# A helical minibinder on a polyisoprenoid-binding protein

The binder covers a patch of strands, loops and a short helical stretch on a polyisoprenoid-binding protein from Solirubrobacterales. This surface mixes nonpolar side chains with charged groups and exposed backbone, and the 80-residue binder meets it with helices 1 and 3.

Target sequence: MSTATTPITGTWTIDAVHSSVGFSVKHIVSRFRAGFEQVEGSFDADAGVLVGRAPVESIDVTQPDFRGHLLSPDFFDVANHPTIDFVSRELTLSPDGTATATGELTLLGVTKPVVATGEYTETTEGPAGTIFGLELEAKVDRHDFGLSWNMEAPGGRKVVGDEVTITVSLELLQQA

Starting binder: GVKELFERYFEEYIKVEKARGNKKLAKKLMKELMKKVKKDVKKILKESKSEEDKKEAIQMYRFFKFAVMVFLDQLEKEHQ

Structure prediction before any mutation:
């Protein structure tokens, strides 16, 4: 409504406190959901380059056996692949409030193209300066990255689905 | 056989999933389900003369142990 907002130009830093990366995958008849904390990165609005990194050890699963399984070589293999990384090649913020990013996701050392879509906000003033919000969603097949673990029942039923929905919610702080 | 037993417990698991809006009830029913599974697996391992049945019983145990563990983790998160 207002035309007086600060334009989204220049370099912006991901505010790890107000940002999150989550994922969900089908688990039997419901969804397993988890998130990664300590997301770091930046956005060059002029070049359309978003760089993001999530430490695998920041996963928000605390039950020791489950967490140990997720960090093991069967899943995220944290000893060999401590981070999940994303770099956009193009990120477009459209006048209607939609956002589209194309780029590459690196998981388990495997890099694949990914398309994410979502929305962004107008800028506003926060305690540390000018901020805006960016929310993106992408869907990937975990097997493309070699993350193929599953649990199989007698008769062949499997626990974990193939498609992973990744949800990114960023608060971006203008660099001075 | 063991496959039929698995399907009976799987149907029970699905019913408990539908109760996830009631944290206390869902938690109780999943723990009860896991106790029943453990008991039947123990009986099969002790009494069965079929190596295939014993293998499938271990497989069933692992399936439900993992499924229930994940369900309970997610249930806690949903009701915080």
């Amino acid at each position: 409504m207002s035309t007086a907002t600060t334009p989204i130009t220049g370099t912006w830093t991901i505010d790890a406190v107000h940002s999150s990366v989550g994922f969900s995958v089908k688990h039997i008849v419901s969804r397993f959901r988890a998130g990664f904390e300590q997301v770091e990165g930046s956005f060059d609005a002029d070049a359309g380059v978003l760089v993001g990194r999530a430490p695998v050890e920041s996963i928000d699963v605390t039950q020791p056996d489950f967490r140990g399984h997720l960090l093991s070589p069967d899943f995220f293999d944290v000893a060999n692949h401590p981070t999940i990384d994303f770099v956009s090649r193009e990120l477009t913020l459209s006048p209607d409030g939609t956002a589209t990013a194309t780029g590459e996701l690196t998981l388990l050392g495997v890099t694949k193209p990914v398309v994410a879509t979502g929305e962004y906000t107008e800028t506003t003033e926060g305690p540390a300066g000018t901020i805006f919000g960016l929310e993106l969603e992408a869907k990937v097949d975990r097997h493309d990255f070699g993350l193929s673990w599953n649990m199989e029942a007698p008769g062949g039923r499997k626990v974990v689905g193939d498609e992973v929905t990744i949800t990114v919610s960023l608060e971006l702080l203008q660099q001075a | 056989g063991v496959k039929e037993l698995f399907e009976r417990y799987f149907e029970e698991y699905i019913k408990v999933e539908k109760a996830r809006g009631n944290k206390k009830l869902a938690k109780k029913l999943m723990k009860e389900l896991m106790k029943k599974v453990k008991k039947d697996v123990k009986k099969i391992l002790k009494e069965s003369k079929s190596e295939e049945d014993k293998k499938e019983a271990i497989q069933m145990y692992r399936f439900f142990k993992f499924a229930v563990m994940v369900f309970l983790d997610q249930l806690e998160k949903e009701h915080q």

All structures and binding changes here are computed, with none measured experimentally. Each step modifies the template, meaning the best design so far. Target residues are labelled as such; all others are the binder's.

## The helix faces and the end of helix 3

Step 1. What does Glu7Gln/Ile14Met/Met69Asn/Val70His do? Glu7 forms a salt bridge with target Arg157, and Ile14 touches target Val29. Met69 lies against target Asp65 and Phe66, and Val70 against target His27, Phe32 and Phe66.

Result: Predicted binding is weaker. The salt bridge becomes a hydrogen bond, Met14 only grazes the target, and His70 loses target His27. Polar groups may suit the target's phenylalanines poorly.

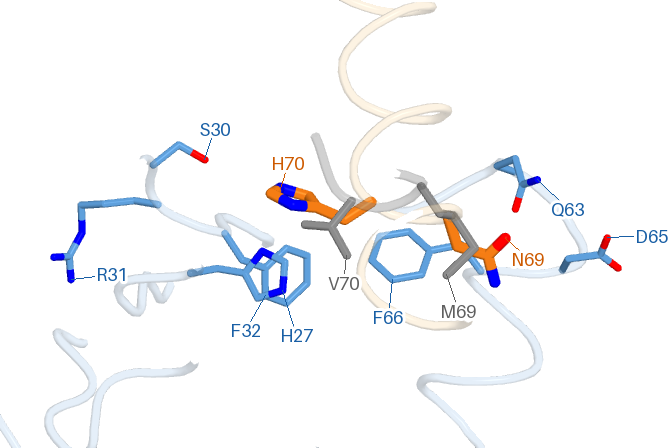
Val70His and Met69Asn near target Phe32, Asp65 and Phe66, with old side chains gray, new ones orange and target residues blue. The close-ups each come from a single predicted structure, whose polar contacts are dashed; the discussion ignores those that don't recur across predictions.

Step 2. How does Phe10Met/Glu17Asp/Phe63Leu/Asp73Gln fare? Phe10 touches target Ile28 and Arg157, and Glu17 hydrogen-bonds to target Ser30. Phe63 meets target Ile28, Met151, Ala153 and Val159; Asp73 meets target Phe66.

Result: Predicted binding is essentially unchanged, and the template stays. Met10 and Leu63 reach less of the target and Asp17 loses the hydrogen bond, but Gln73 bonds to the backbone of target Thr62 and Gln63, perhaps compensating.

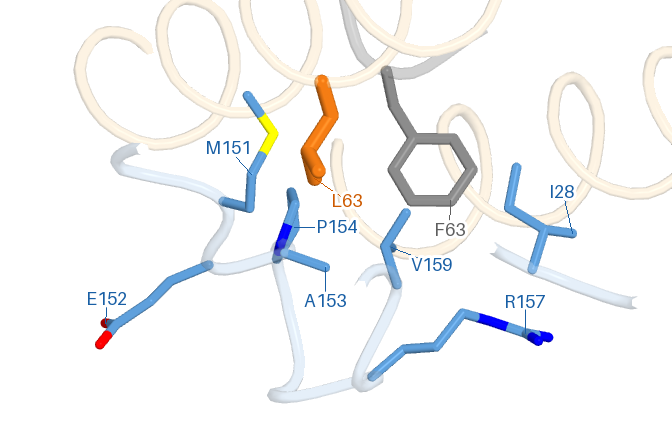
Phe63Leu among target Ile28, Met151, Ala153 and Val159.

Step 3. What follows from Lys3Glu/Phe10Gln/Ile14Tyr/Ala67Leu? Lys3 rests on target Pro154 and Gly155. Phe10, Ile14 and, faintly, Ala67 meet the region around target Ile28 and Val29.

Result: The replacements are predicted to impair binding greatly, leaving no reliable placement for the binder. Lost nonpolar packing or crowding could be responsible.

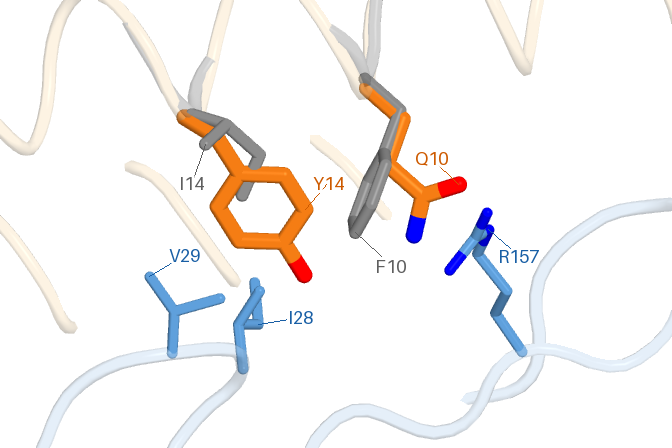
Ile14Tyr and Phe10Gln, overlaid on the template's pose, near target Ile28, Val29 and Arg157.

Step 4. What about Lys77Ser alone? Lys77 forms a salt bridge with target Asp60 and hydrogen-bonds to the backbone of target Arg33 and Asp60.

Result: Predicted binding weakens. Ser77 makes no lasting contact, probably because it has neither lysine's reach nor its charge.

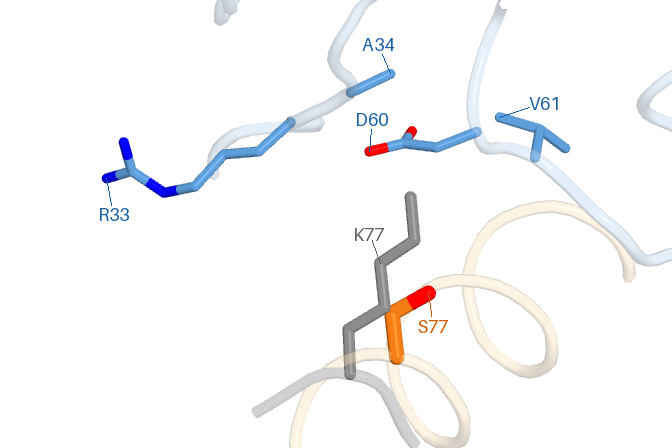
Lys77Ser beside target Arg33 and Asp60.

Step 5. And Lys77Asp, which gives up the same lysine for an acid?

Result: This too is predicted to impair binding, and Asp77 holds no stable contact. Since neutral serine also does worse, losing the lysine's bonds may be explanation enough, without charge repulsion.

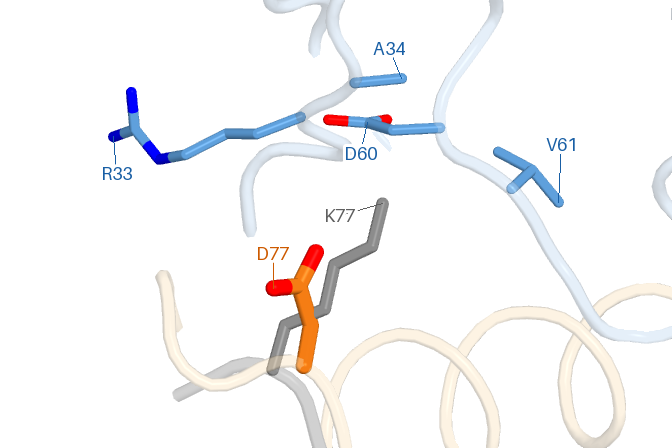
Lys77Asp beside target Arg33 and Asp60.

## The middle of helix 3 and its neighbours

Step 6. What does Tyr13Leu/Gln59Met/Phe66Ile/Asp73Met bring? Tyr13 touches target Ile28, Gln59 target Pro154, and Asp73 target Phe66. The binder's own Phe66 sits among target Phe66, His69, Trp149 and Val159.

Result: Predicted binding is far weaker, with no dependable bound arrangement. Removing two rings may cost packing, though neither replacement is tested alone.

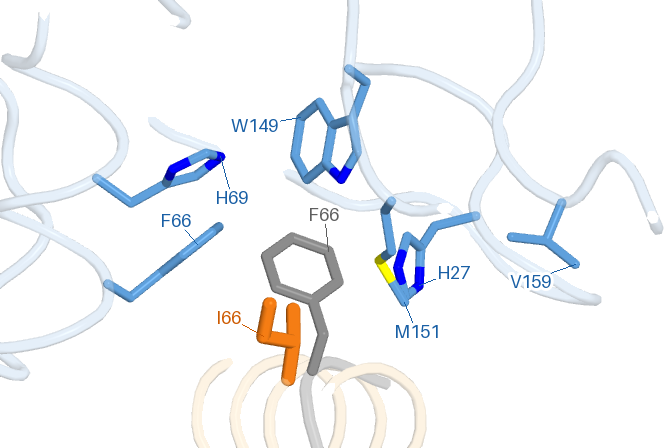
Binder Phe66Ile among target Phe66, His69, Trp149 and Val159.

Step 7. How does Phe6Val/Glu56Trp/Phe66Trp/Gln74Asp compare? Phe6 covers target Ala153, Pro154 and Arg157, Glu56 touches target Pro154, and Phe66 occupies the aromatic cluster just described. Gln74 hydrogen-bonds to the backbone of target Arg33.

Result: The set is predicted to impair binding. Trp56 adds target Gly155, and Trp66 finds partners including target His27 and Met151. However, Val6 keeps only target Pro154 and Asp74 disengages, losses that may outweigh the added packing.

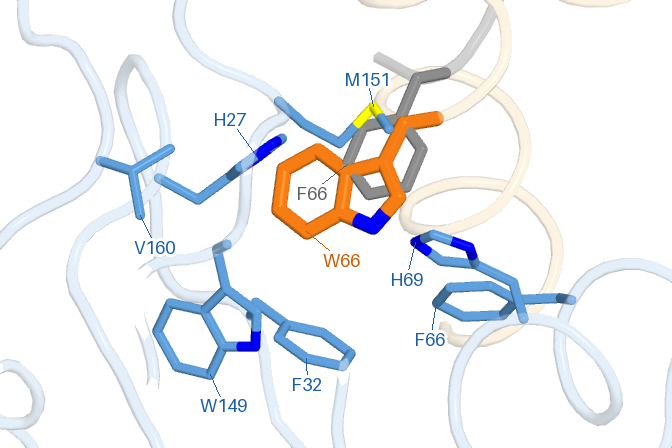
Binder Phe66Trp near target His27, Phe66, His69, Met151 and Val160.

Step 8. What happens with Phe63Thr alone? The phenylalanine lies between target Ile28, Met151, Ala153 and Val159.

Result: Predicted binding is stronger, and this design becomes the template. Thr63 retains only target Met151 and Val159, while Glu7 and Phe10 now reach target Pro154 and Lys3 leaves it. Helix 1 may settle differently against this loop, but the contacts do not clearly explain the gain.

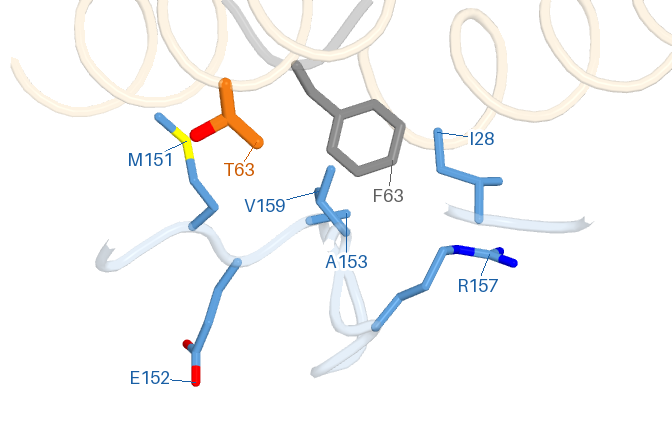
Phe63Thr among target Ile28, Met151, Ala153 and Val159.

Step 9. Where does Ile14Lys/Thr63Ser/Val70Ala/Gln74Leu lead? Ile14 touches target Ile28 and Val29, and Thr63 target Met151 and Val159. Val70 and Gln74 both meet target Phe32, with Gln74 also bonding to the target backbone.

Result: Predicted binding falls sharply. Lys14 keeps only target Val29 and Ala70 only target Phe32, while Ser63 and Leu74 hardly reach the surface. Thinner packing and the lost hydrogen bond are plausible causes.

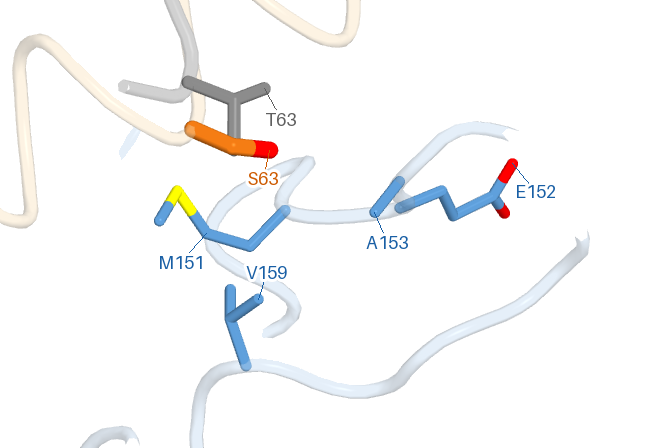
Thr63Ser near target Met151, Glu152, Ala153 and Val159.

Step 10. What is the effect of Glu7His/Glu17Phe/Thr63Val/Asp73Phe? Glu7 touches target Pro154, Glu17 target Val29, Thr63 target Met151 and Val159, and Asp73 target Phe66.

Result: Predicted binding is much weaker, and the binder's position becomes uncertain. Three acids give way to rings at once, so the cause cannot be singled out.

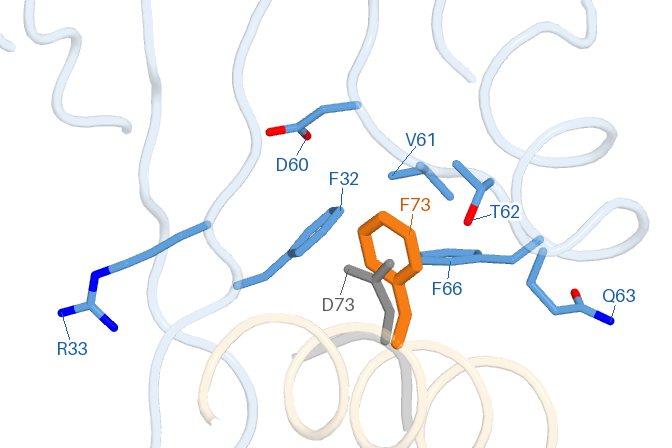
Asp73Phe, overlaid on the template's pose, near target Val61, Gln63 and Phe66.

Step 11. What does Asp73Tyr do by itself? The aspartate lies against target Phe66.

Result: It is predicted to impair binding severely. Tyr73 adds target Val61, and Gln74 bonds to the backbone of target Arg31, yet Phe6 and Ile14 lose packing on helix 1. The rigid ring may lever the binder out of position, whereas flexible glutamine appears tolerated in step 2.

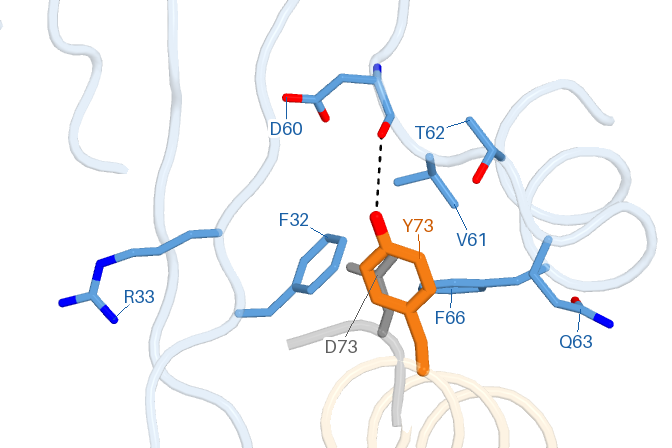
Asp73Tyr near target Val61 and Phe66.

Step 12. What comes of Phe10Tyr/Lys43Arg/Thr63Tyr/Phe66His? Phe10 touches target Ile28, Ala153 and Pro154, while Lys43, on helix 2, has no regular partner. Thr63 meets target Met151 and Val159, and Phe66 now meets target Phe66, Phe75, Met151 and Val160.

Result: The combination is predicted to improve binding and becomes the template. His66 hydrogen-bonds to target His27 and nestles against target Trp149, Met151 and Val159. Tyr63 covers target Ile28, Ala153 and Val159, Tyr10 meets target Ile28 and Arg157, and Arg43 stays unengaged. Rings with polar groups may suit this mixed surface, though no single replacement can take the credit.

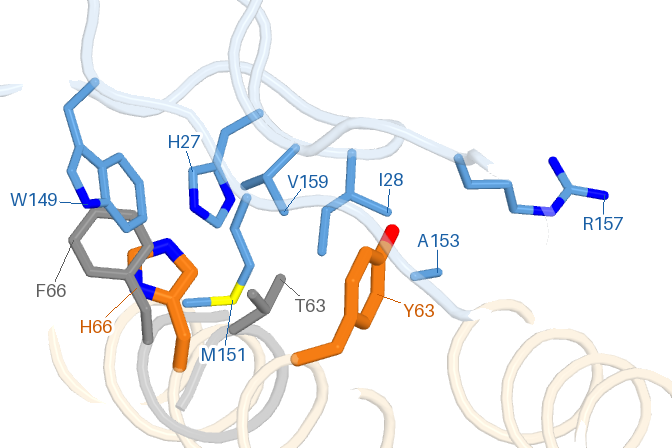
Phe66His and Thr63Tyr near target His27, Ile28, Trp149 and Val159.

## Around the rim of the interface

Step 13. How does Arg20Tyr/Gln59Glu/Val70Leu/Lys77Asp fare? Arg20 brushes target Ser30, and Gln59 now hydrogen-bonds to the backbone of target Glu152 and Ala153. Val70 touches target His27, Phe32 and Phe66; Lys77 pairs with target Asp60.

Result: Predicted binding is far weaker, with no trustworthy docked structure. Lys77Asp is already unfavorable alone, and glutamate at 59 lacks glutamine's hydrogen-bond donor, which may compound the loss.

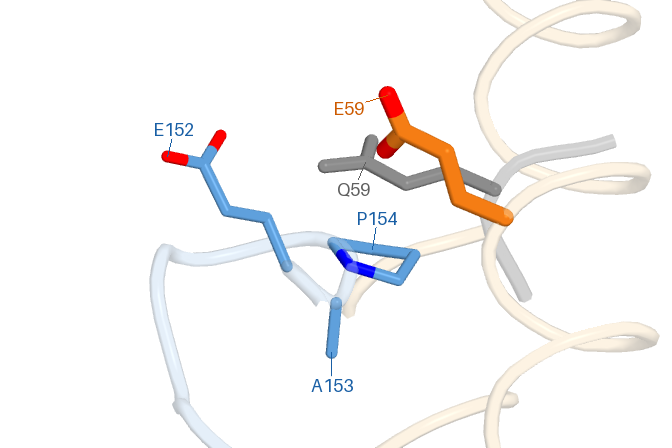
Gln59Glu beside target Glu152, Ala153 and Pro154.

Step 14. What about Glu56Asp/Ala67Glu/Asp73Pro/Lys77Ala? Glu56 touches target Pro154, Ala67 skims target His27 and Ile28, Asp73 meets target Phe66, and Lys77 bridges to target Asp60.

Result: These are predicted to impair binding heavily, and no convincing placement emerges. Proline may distort helix 3, while alanine cannot make the lysine's bonds.

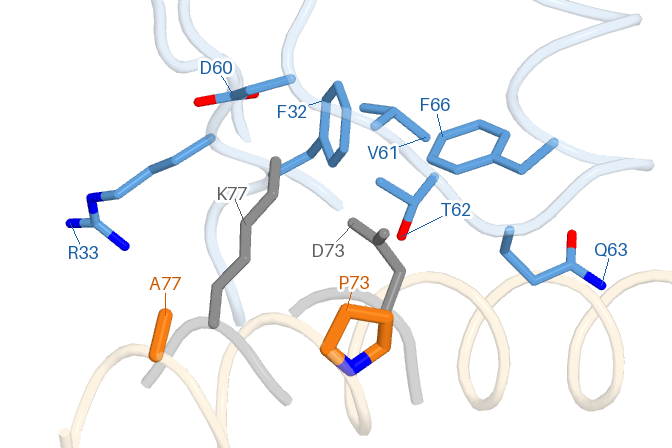
Lys77Ala and Asp73Pro near target Arg33, Asp60 and Phe66.

Step 15. What does Val2Met/Glu17Gln/Arg20Ser/Ala67Phe change? Val2, Arg20 and Ala67 only graze the target, at its Pro154, Ser30 and His27–Ile28 respectively. Glu17 touches target Val29 and hydrogen-bonds to target Ser30.

Result: Predicted binding drops steeply. Gln17 keeps the hydrogen bond but loses target Val29, and Met2 and Ser20 make no lasting contact. Phe67 reaches target Ile28 and Val159, and its bulk may displace helix 1, since Lys3 and Phe6 lose contacts.

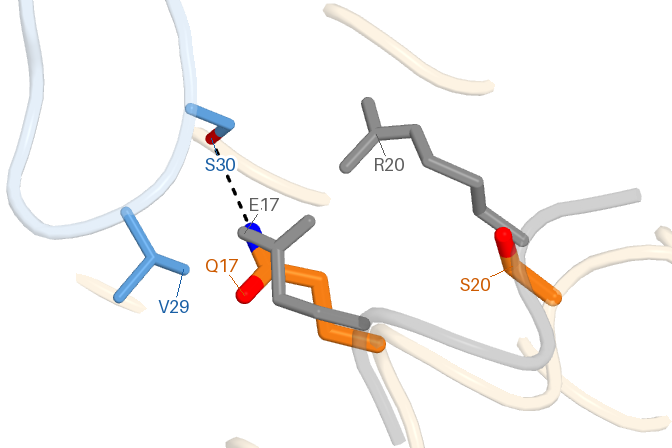
Glu17Gln and Arg20Ser near target Val29 and Ser30.

Step 16. What follows from Lys3Arg/Met69Ala/Asp73Ile/Lys77Glu? Lys3 rests on target Pro154 and Gly155, Met69 and Asp73 share target Phe66, and Lys77 pairs with target Asp60.

Result: Predicted binding is much weaker. Ile73 adds target Gln63, but Arg3 loses target Gly155, and Ala69 and Glu77 disengage. Losing both the methionine's packing and the salt bridge probably loosens helix 3.

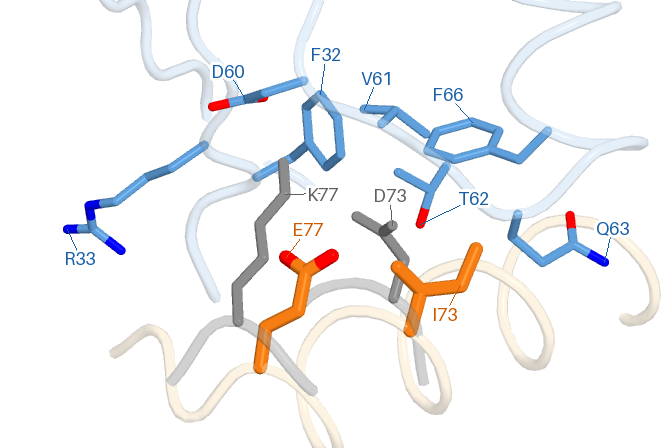
Lys77Glu and Asp73Ile near target Asp60, Gln63 and Phe66.

## The whole interface

The best design comes from step 12 and differs from the start by Phe10Tyr/Lys43Arg/Phe63Tyr/Phe66His. Its predicted binding is far stronger than the starting binder's, and its interface is modelled with confidence.

Final binder: GVKELFERYYEEYIKVEKARGNKKLAKKLMKELMKKVKKDVKRILKESKSEEDKKEAIQMYRYFKHAVMVFLDQLEKEHQ

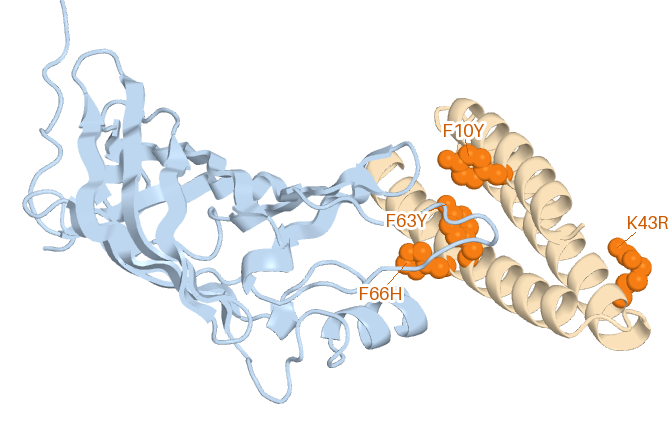
The final complex, with the target pale blue, the binder pale orange and side chains that differ from the start as orange spheres.

The predictions favor a long, positive side chain at 77, facing target Asp60, and a modest one at 73. Single replacements support both points: avoid serine or aspartate at 77 and tyrosine at 73. Position 63 follows no simple size rule, since threonine beats phenylalanine, yet the best design has tyrosine.

The remaining evidence comes from grouped replacements and modelled contacts. It favors His66 bonding to target His27, aromatic rings at 6, 10 and 13 over the target's Ile28 and Pro154 loops, and nonpolar Ile14, Met69 and Val70. Glutamines at 59 and 74 supply backbone hydrogen bonds, while Glu7 and Glu17 pair with target Arg157 and Ser30. Designs that enlarge Ala67, put proline in helix 3 or trim several packing residues together all have much weaker predicted binding.